The target is a STAS domain-containing protein from an unclassified Neptuniibacter, and its sequence here may cover just one domain: MMDANSVLAMPEELSIANVTEWQQKLGNYLNSVDSVVLDGAQLSRVDTAALQLLTAFCLKAQNLQKSVEWKNPSDSLVKTACQLGLEKTLSLKND

The site is helical. It combines nonpolar residues (V19, L26, G27, A49, L53, A56, F57, L59, L64) with polar ones (Q23, Q52, T55, Q62, N63) and the positively charged K60.

The binder is a nanobody that starts as: QVQLVESGGGLVQPGRSLRLSCAASGYTGSILLMAWYRQAPGKQRELVASILPGWPNDYADSVKGRFTISRDNGKNTVYLQMNSLKPEDTAVYYCNVNGPDYWGQGTQVTVSS

Backbone model:
Amino acid sequence: MMDANSVLAMPEELSIANVTEWQQKLGNYLNSVDSVVLDGAQLSRVDTAALQLLTAFCLKAQNLQKSVEWKNPSDSLVKTACQLGLEKTLSLKND
Amino acid sequence: QVQLVESGGGLVQPGRSLRLSCAASGYTGSILLMAWYRQAPGKQRELVASILPGWPNDYADSVKGRFTISRDNGKNTVYLQMNSLKPEDTAVYYCNVNGPDYWGQGTQVTVSS
Repeated sequence: MMDANSVLAMPEELSIANVTEWQQKLGNYLNSVDSVVLDGAQLSRVDTAALQLLTAFCLKAQNLQKSVEWKNPSDSLVKTACQLGLEKTLSLKND
Repeated sequence: QVQLVESGGGLVQPGRSLRLSCAASGYTGSILLMAWYRQAPGKQRELVASILPGWPNDYADSVKGRFTISRDNGKNTVYLQMNSLKPEDTAVYYCNVNGPDYWGQGTQVTVSS
């Protein structure tokens, strides 16, 4: 079981090619921590499937009353989320 | 407009069962996490169960093994099968879609001997 404070390092690419694998990783991580911390330092390529996955994950975390925080979100992730109106949903908004 | 209509609540004796249903209409998004919450008098609203296709269902520890969440295939209807009901399950049960955005008006469940 992971430490309740562990950080999950996100991959360089999150896309249709690997969302099934990452759904399992994110689900396991969510069940093992009290609060979610995602390290986005390497995450530079996302597609629509990835954004849907991340949206579903953040909604599940919210239902479980587990906060979501990003460490080092990449400029491309933030820009894409903002362009699609998802910055609040993905916990990428500083308000 | 998203509308959520809960039904199936009532007064039952301990140990009995109830089945709640919630129909969601007007929702057009691609992500549909549906959930049941409950709020007992004097307590905060708490998650009971949630379902998102392709993901494992979530349950509060206090209801695991007794309650089962499910959804109608191809429809935006969610069910909560509540078995082995206890007085502490007494609450208003609310249907929810996608976190804080969409809530029903709630259905009362009372478990009393």

Numbering runs sequentially along each chain, without an antibody scheme. Each trial applies a few swaps to the current lead, the best design so far. Every structure, and every gain or loss described, is a computed estimate rather than a measurement.

## Trial 1: L33Y/D58T

L33Y/D58T is predicted to destabilize the complex. In the starting design, binder L33 rests against target K60, and binder D58 forms a salt bridge with that lysine. The variant sits differently, with Y33 hydrogen-bonding to target Q23 and T58 lying against target T55, A56 and L59. Losing the charge pair may encourage the move.

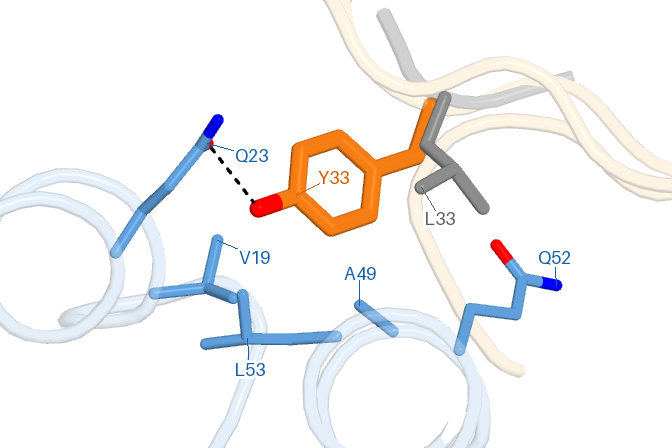
L33Y near target V19, Q23, A49 and L53, with the old binder laid onto the new pose, the old side chain gray, the new one orange and target residues blue. Only one of the repeated predictions is pictured each time, with dashes for its possible hydrogen bonds; some don't hold up in repeat predictions, and the text doesn't count them.

## Trial 2: P56L/N98Q

With P56L/N98Q, predicted affinity is lower. Binder P56 makes a backbone hydrogen bond to target K60, while N98 in CDR3 touches target L59. The variant cannot be placed reliably, so contacts do not explain the loss.

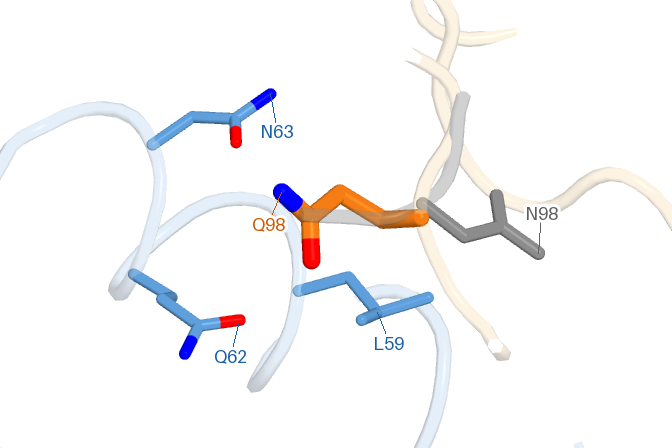
N98Q laid onto the earlier pose, near target L59, Q62 and N63.

## Trial 3: I31T/L52E/W55M

The modelled interaction gets much weaker with I31T/L52E/W55M. All three original side chains meet target A56, and binder W55 also covers target Q23, L53, F57 and K60. No dependable pose emerges, but shrinking this nonpolar cluster and adding a charge plausibly spoils its fit.

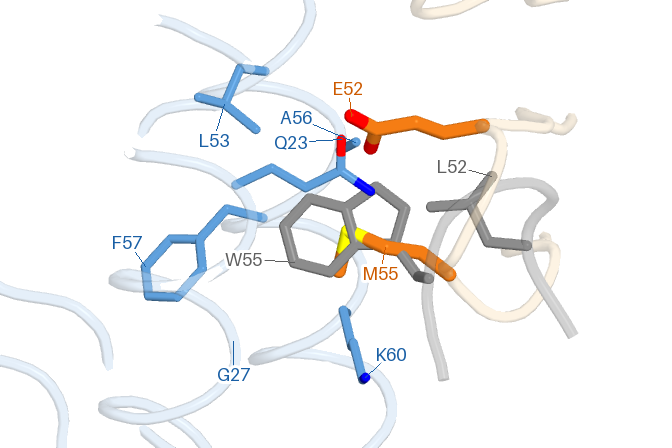
W55M and L52E with target Q23, L53, A56, F57 and K60.

## Trial 4: G54A/D58R/N98A

G54A/D58R/N98A sharply reduces predicted binding. The swaps affect a backbone hydrogen bond to target Q23, the salt bridge to target K60 and a contact with target L59. The new arrangement is uncertain, though arginine could repel the lysine that aspartate attracts.

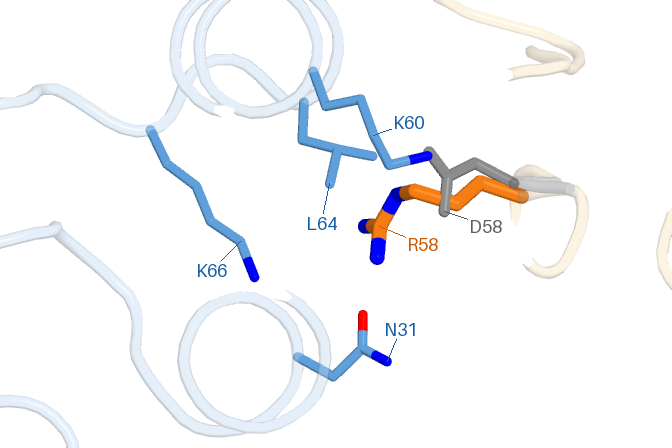
D58R laid onto the earlier pose, near target K60, L64 and K66.

## Trial 5: L33Q/G54F/W55F

L33Q/G54F/W55F is predicted to stabilize the complex, and this variant becomes the current lead. In CDR2, F54 keeps the backbone bond to target Q23 and adds a ring against target Q23, Q52 and L53. Binder F55 covers much the same patch as tryptophan, trading target Q23 for G27.

Binder Q33 leaves target K60 for L59 and N63. Target N63 now hydrogen-bonds to binder Q33, S50 and D58 in place of Y37. Both the extra nonpolar burial and these bonds may help, but their effects cannot be separated.

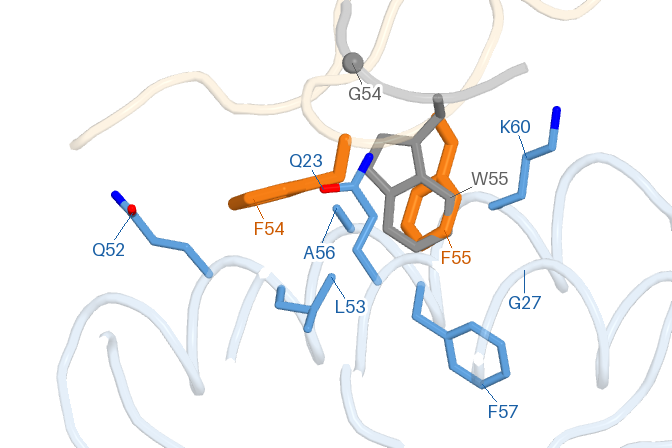
W55F and G54F with target Q23, G27, Q52, L53, A56 and F57.

## Trial 6: S30E/F55Q

Predicted affinity is far lower after S30E/F55Q. Binder S30 only grazes target Q52, whereas F55 lies across target G27, L53, A56, F57 and K60. A polar amide probably suits that greasy patch poorly, although there is no reliable pose to check.

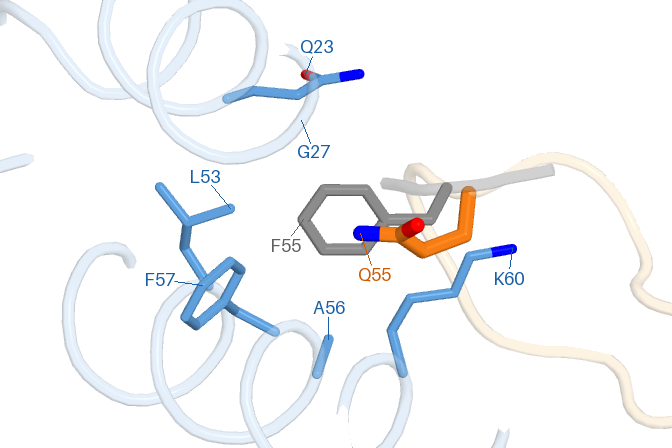
F55Q laid onto the earlier pose, near target L53, A56, F57 and K60.

## Trial 7: Q33E/F54L/F55W

Q33E/F54L/F55W makes the modelled interaction much weaker. It puts a charge on a hydrogen-bond partner of target N63 and replaces both rings around target L53. With the variant's placement unresolved, any of these could be responsible.

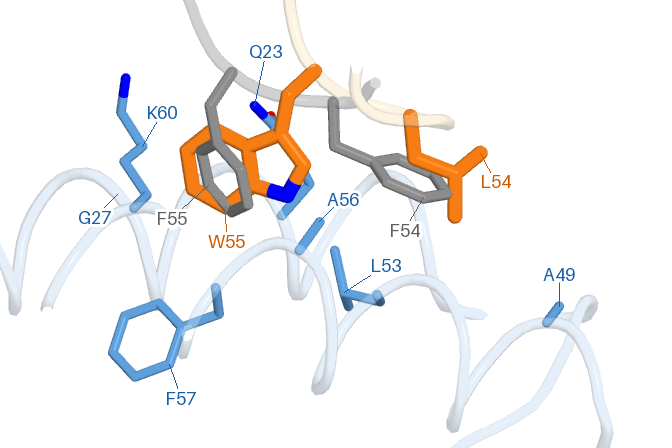
F55W and F54L with target Q23, L53, A56 and F57.

## Trial 8: L52G/F55G/N57L

L52G/F55G/N57L is predicted to destabilize the complex greatly. Binder L52 and F55 both press against target A56 and K60, while binder N57 only skims the lysine. The new contacts are unknown, but glycine has no side chain to fill either space.

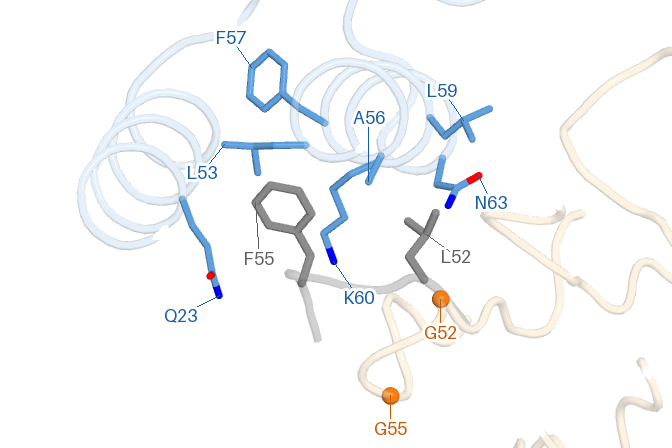
F55G and L52G laid onto the earlier pose, near target L53, A56, F57 and K60.

## Trial 9: P53V/P56D/G99R

Predicted binding is improved by P53V/P56D/G99R, and all three swaps carry forward. Binder V53 grazes target A56 as proline did, D56 keeps the backbone bond to target K60, and R99 only brushes target L59 and T89. Elsewhere, binder S30 regains a hydrogen bond to target Q52. These small changes explain little, though a negative charge near the lysine could help.

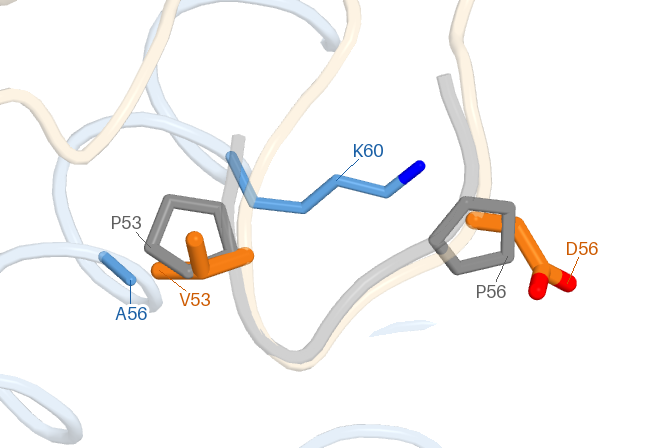
P56D and P53V with target A56 and K60.

## Trial 10: S50G/P100E

The modelled interaction gets stronger with S50G/P100E, so both swaps join the current lead. Neither new residue holds a steady target contact, and binder S50's hydrogen bond to target N63 is gone. The benefit may be indirect: in CDR3, N98 returns to target L59, and R99 now lies against target Q62 and hydrogen-bonds to it.

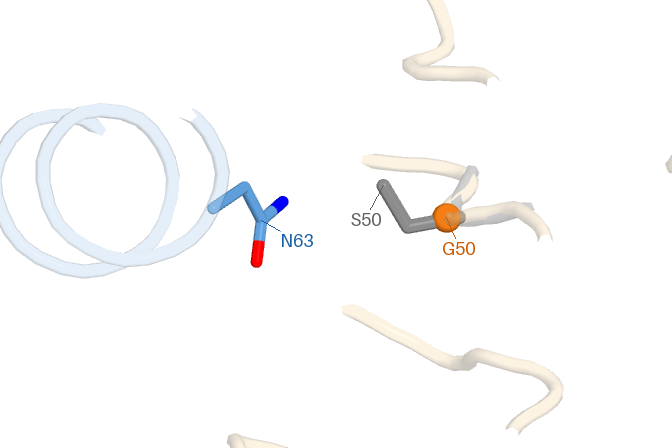
S50G with target N63.

## Trial 11: F54L/R99G

F54L/R99G lowers predicted affinity. Binder L54 retains the backbone bond to target Q23 but no longer reaches target Q52. Binder G99 gives up arginine's hydrogen bonds to target Q62 and N63 and most of its contact with target L59. Both smaller residues may contribute to the loss.

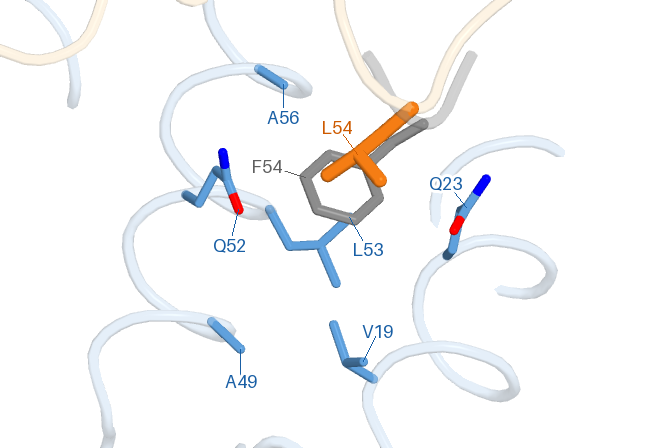
F54L with target Q23, Q52 and L53.

## Trial 12: F54L/F55L

With F54L/F55L, predicted binding is greatly reduced. Both leucines stay on the site, but binder L54 stops packing against target Q23, despite keeping the backbone bond, and L55 loses target G27. Binder S30 and N98 also lose contacts. The steeper drop than in trial 11 suggests that being nonpolar is not enough at binder position 55.

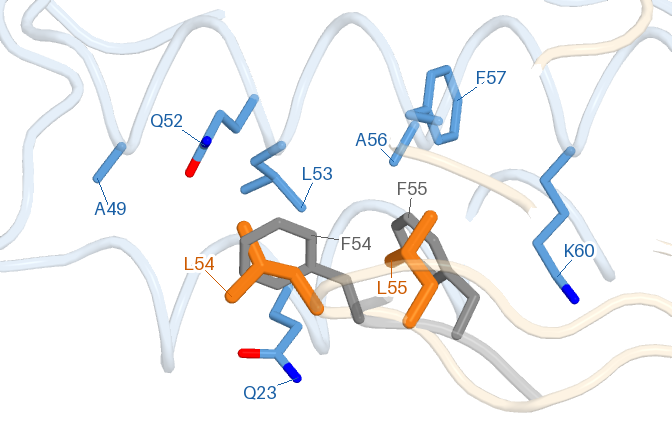
F55L and F54L with target Q23, Q52, L53, A56 and F57.

## Trial 13: S30A/F55L/N98G

S30A/F55L/N98G gives a far lower predicted affinity. It removes the hydroxyl that bonds to target Q52, the ring against target F57 and the side chain touching target L59. The model finds no convincing placement, perhaps because all three loops lose some grip together.

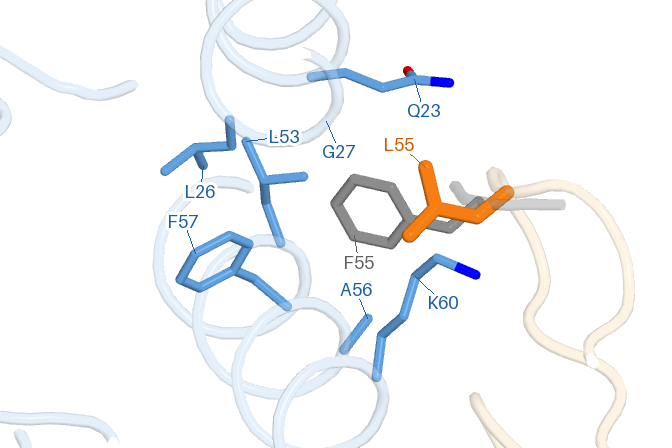
F55L laid onto the earlier pose, near target G27, L53, A56 and F57.

## Trial 14: F54H/N98F

F54H/N98F is predicted to destabilize the complex severely. Histidine offers a more polar ring where binder F54 meets target L53, and phenylalanine may be too bulky where binder N98 meets target L59. Both readings are tentative without a trustworthy pose.

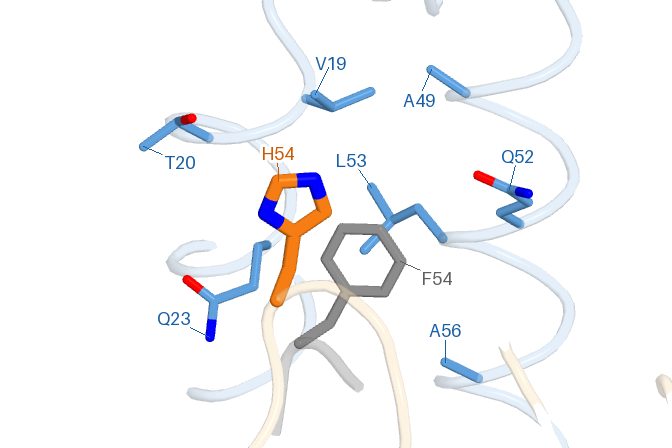
F54H with target V19, Q23, Q52 and L53.

## Trial 15: F54R/F55L

The modelled interaction is much weaker after F54R/F55L. Binder R54 keeps the backbone bond and touches target V19 and L53, but loses the ring's packing against target Q23 and Q52. Binder L55 again misses target G27. As in trial 12, the backbone bond seems unable to make up for the missing rings.

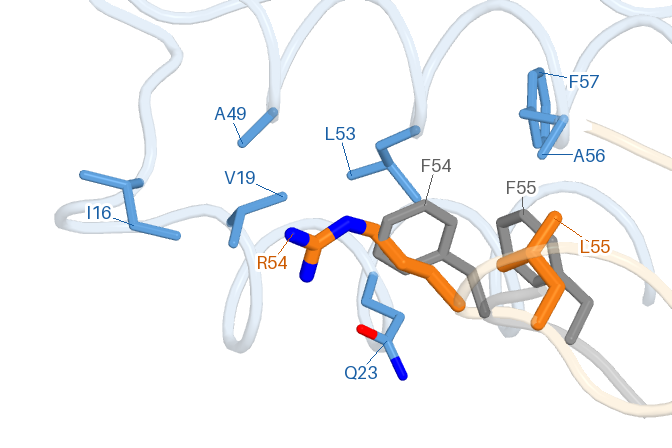
F55L and F54R with target V19, Q23, L53, A56 and F57.

## Trial 16: F55W/R99G

F55W/R99G reduces predicted binding. Binder W55 keeps all of phenylalanine's contacts and adds a hydrogen bond to the backbone of target Q23, while G99 loses the bonds to target Q62 and N63. Since the larger ring appears to fit, the missing arginine is the likelier cause, though neither swap is tested alone.

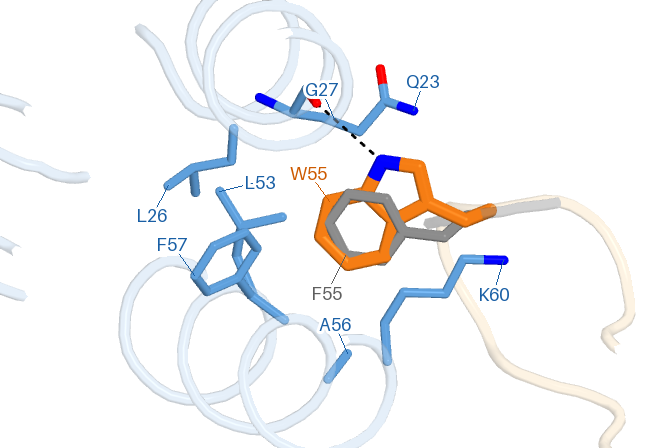
F55W with target Q23, G27, L53, A56, F57 and K60.

## Trial 17: F54L/F55R/R99E

Predicted affinity is much lower with F54L/F55R/R99E. Both rings around target L53 disappear, one replaced by a charged side chain, and the partner of target Q62 and N63 reverses its charge. No clear pose results, but burying arginine on the nonpolar patch would probably be costly.

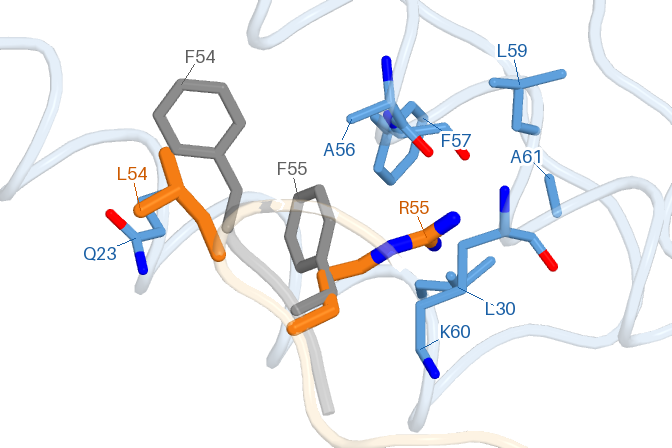
F55R and F54L laid onto the earlier pose, near target Q23, A56, F57 and K60.

## Trial 18: N57K/N98F/R99S

N57K/N98F/R99S leaves predicted binding greatly reduced. Binder N57 lies at the edge of target K60, so a lysine there could be repelled. In CDR3, F98 may crowd target L59, and S99 is probably too short to reproduce arginine's bonds. The variant's pose is too uncertain to confirm any of this.

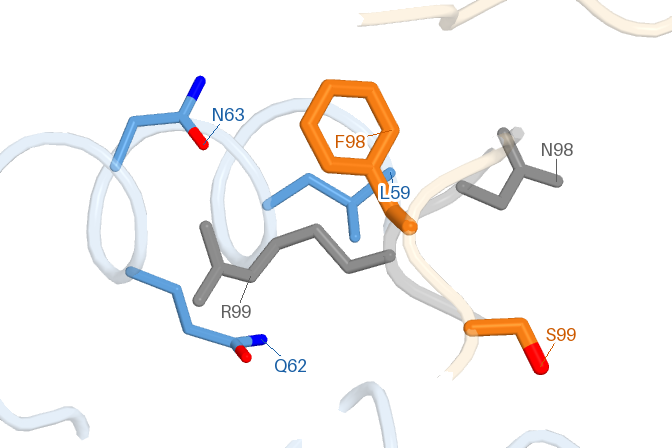
R99S and N98F laid onto the earlier pose, near target L59, Q62 and N63.

## What the target wants

The best design overall comes from trial 10 and carries L33Q/S50G/P53V/G54F/W55F/P56D/G99R/P100E. Its predicted binding is greatly improved over the start, and its interface is modelled with confidence.

Its sequence is: QVQLVESGGGLVQPGRSLRLSCAASGYTGSILQMAWYRQAPGKQRELVAGILVFFDNDYADSVKGRFTISRDNGKNTVYLQMNSLKPEDTAVYYCNVNREDYWGQGTQVTVSS

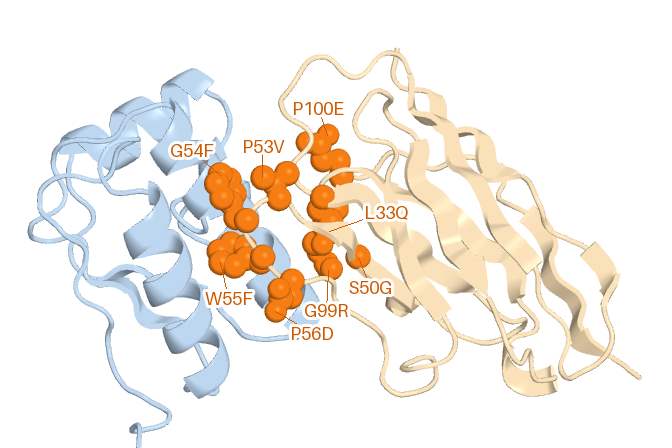
The final complex, with the target pale blue, the binder pale orange and side chains that differ from the start as orange spheres.

The predictions favor two adjacent aromatic rings in CDR2: F54 against target Q23, Q52 and L53, and F55 across target G27, L53, A56, F57 and K60. Binder L52 extends this nonpolar core to target L59.

Around the core, they favor matched polar partners. Target K60 takes a salt bridge from binder D58 and a backbone bond from binder D56. Target N63 hydrogen-bonds to binder Q33, D58 and R99, and that long arginine also reaches target Q62. Binder S30 bonds to target Q52, and the modestly sized N98 rests on target L59.

The predictions disfavor designs with a nonaromatic residue at binder position 55, or that give up F54, L52, N98, the acid at 58 or the arginine at 99. Because the swaps always come in groups, these preferences are inferred from combinations, with the most repeated support for keeping the pair of rings.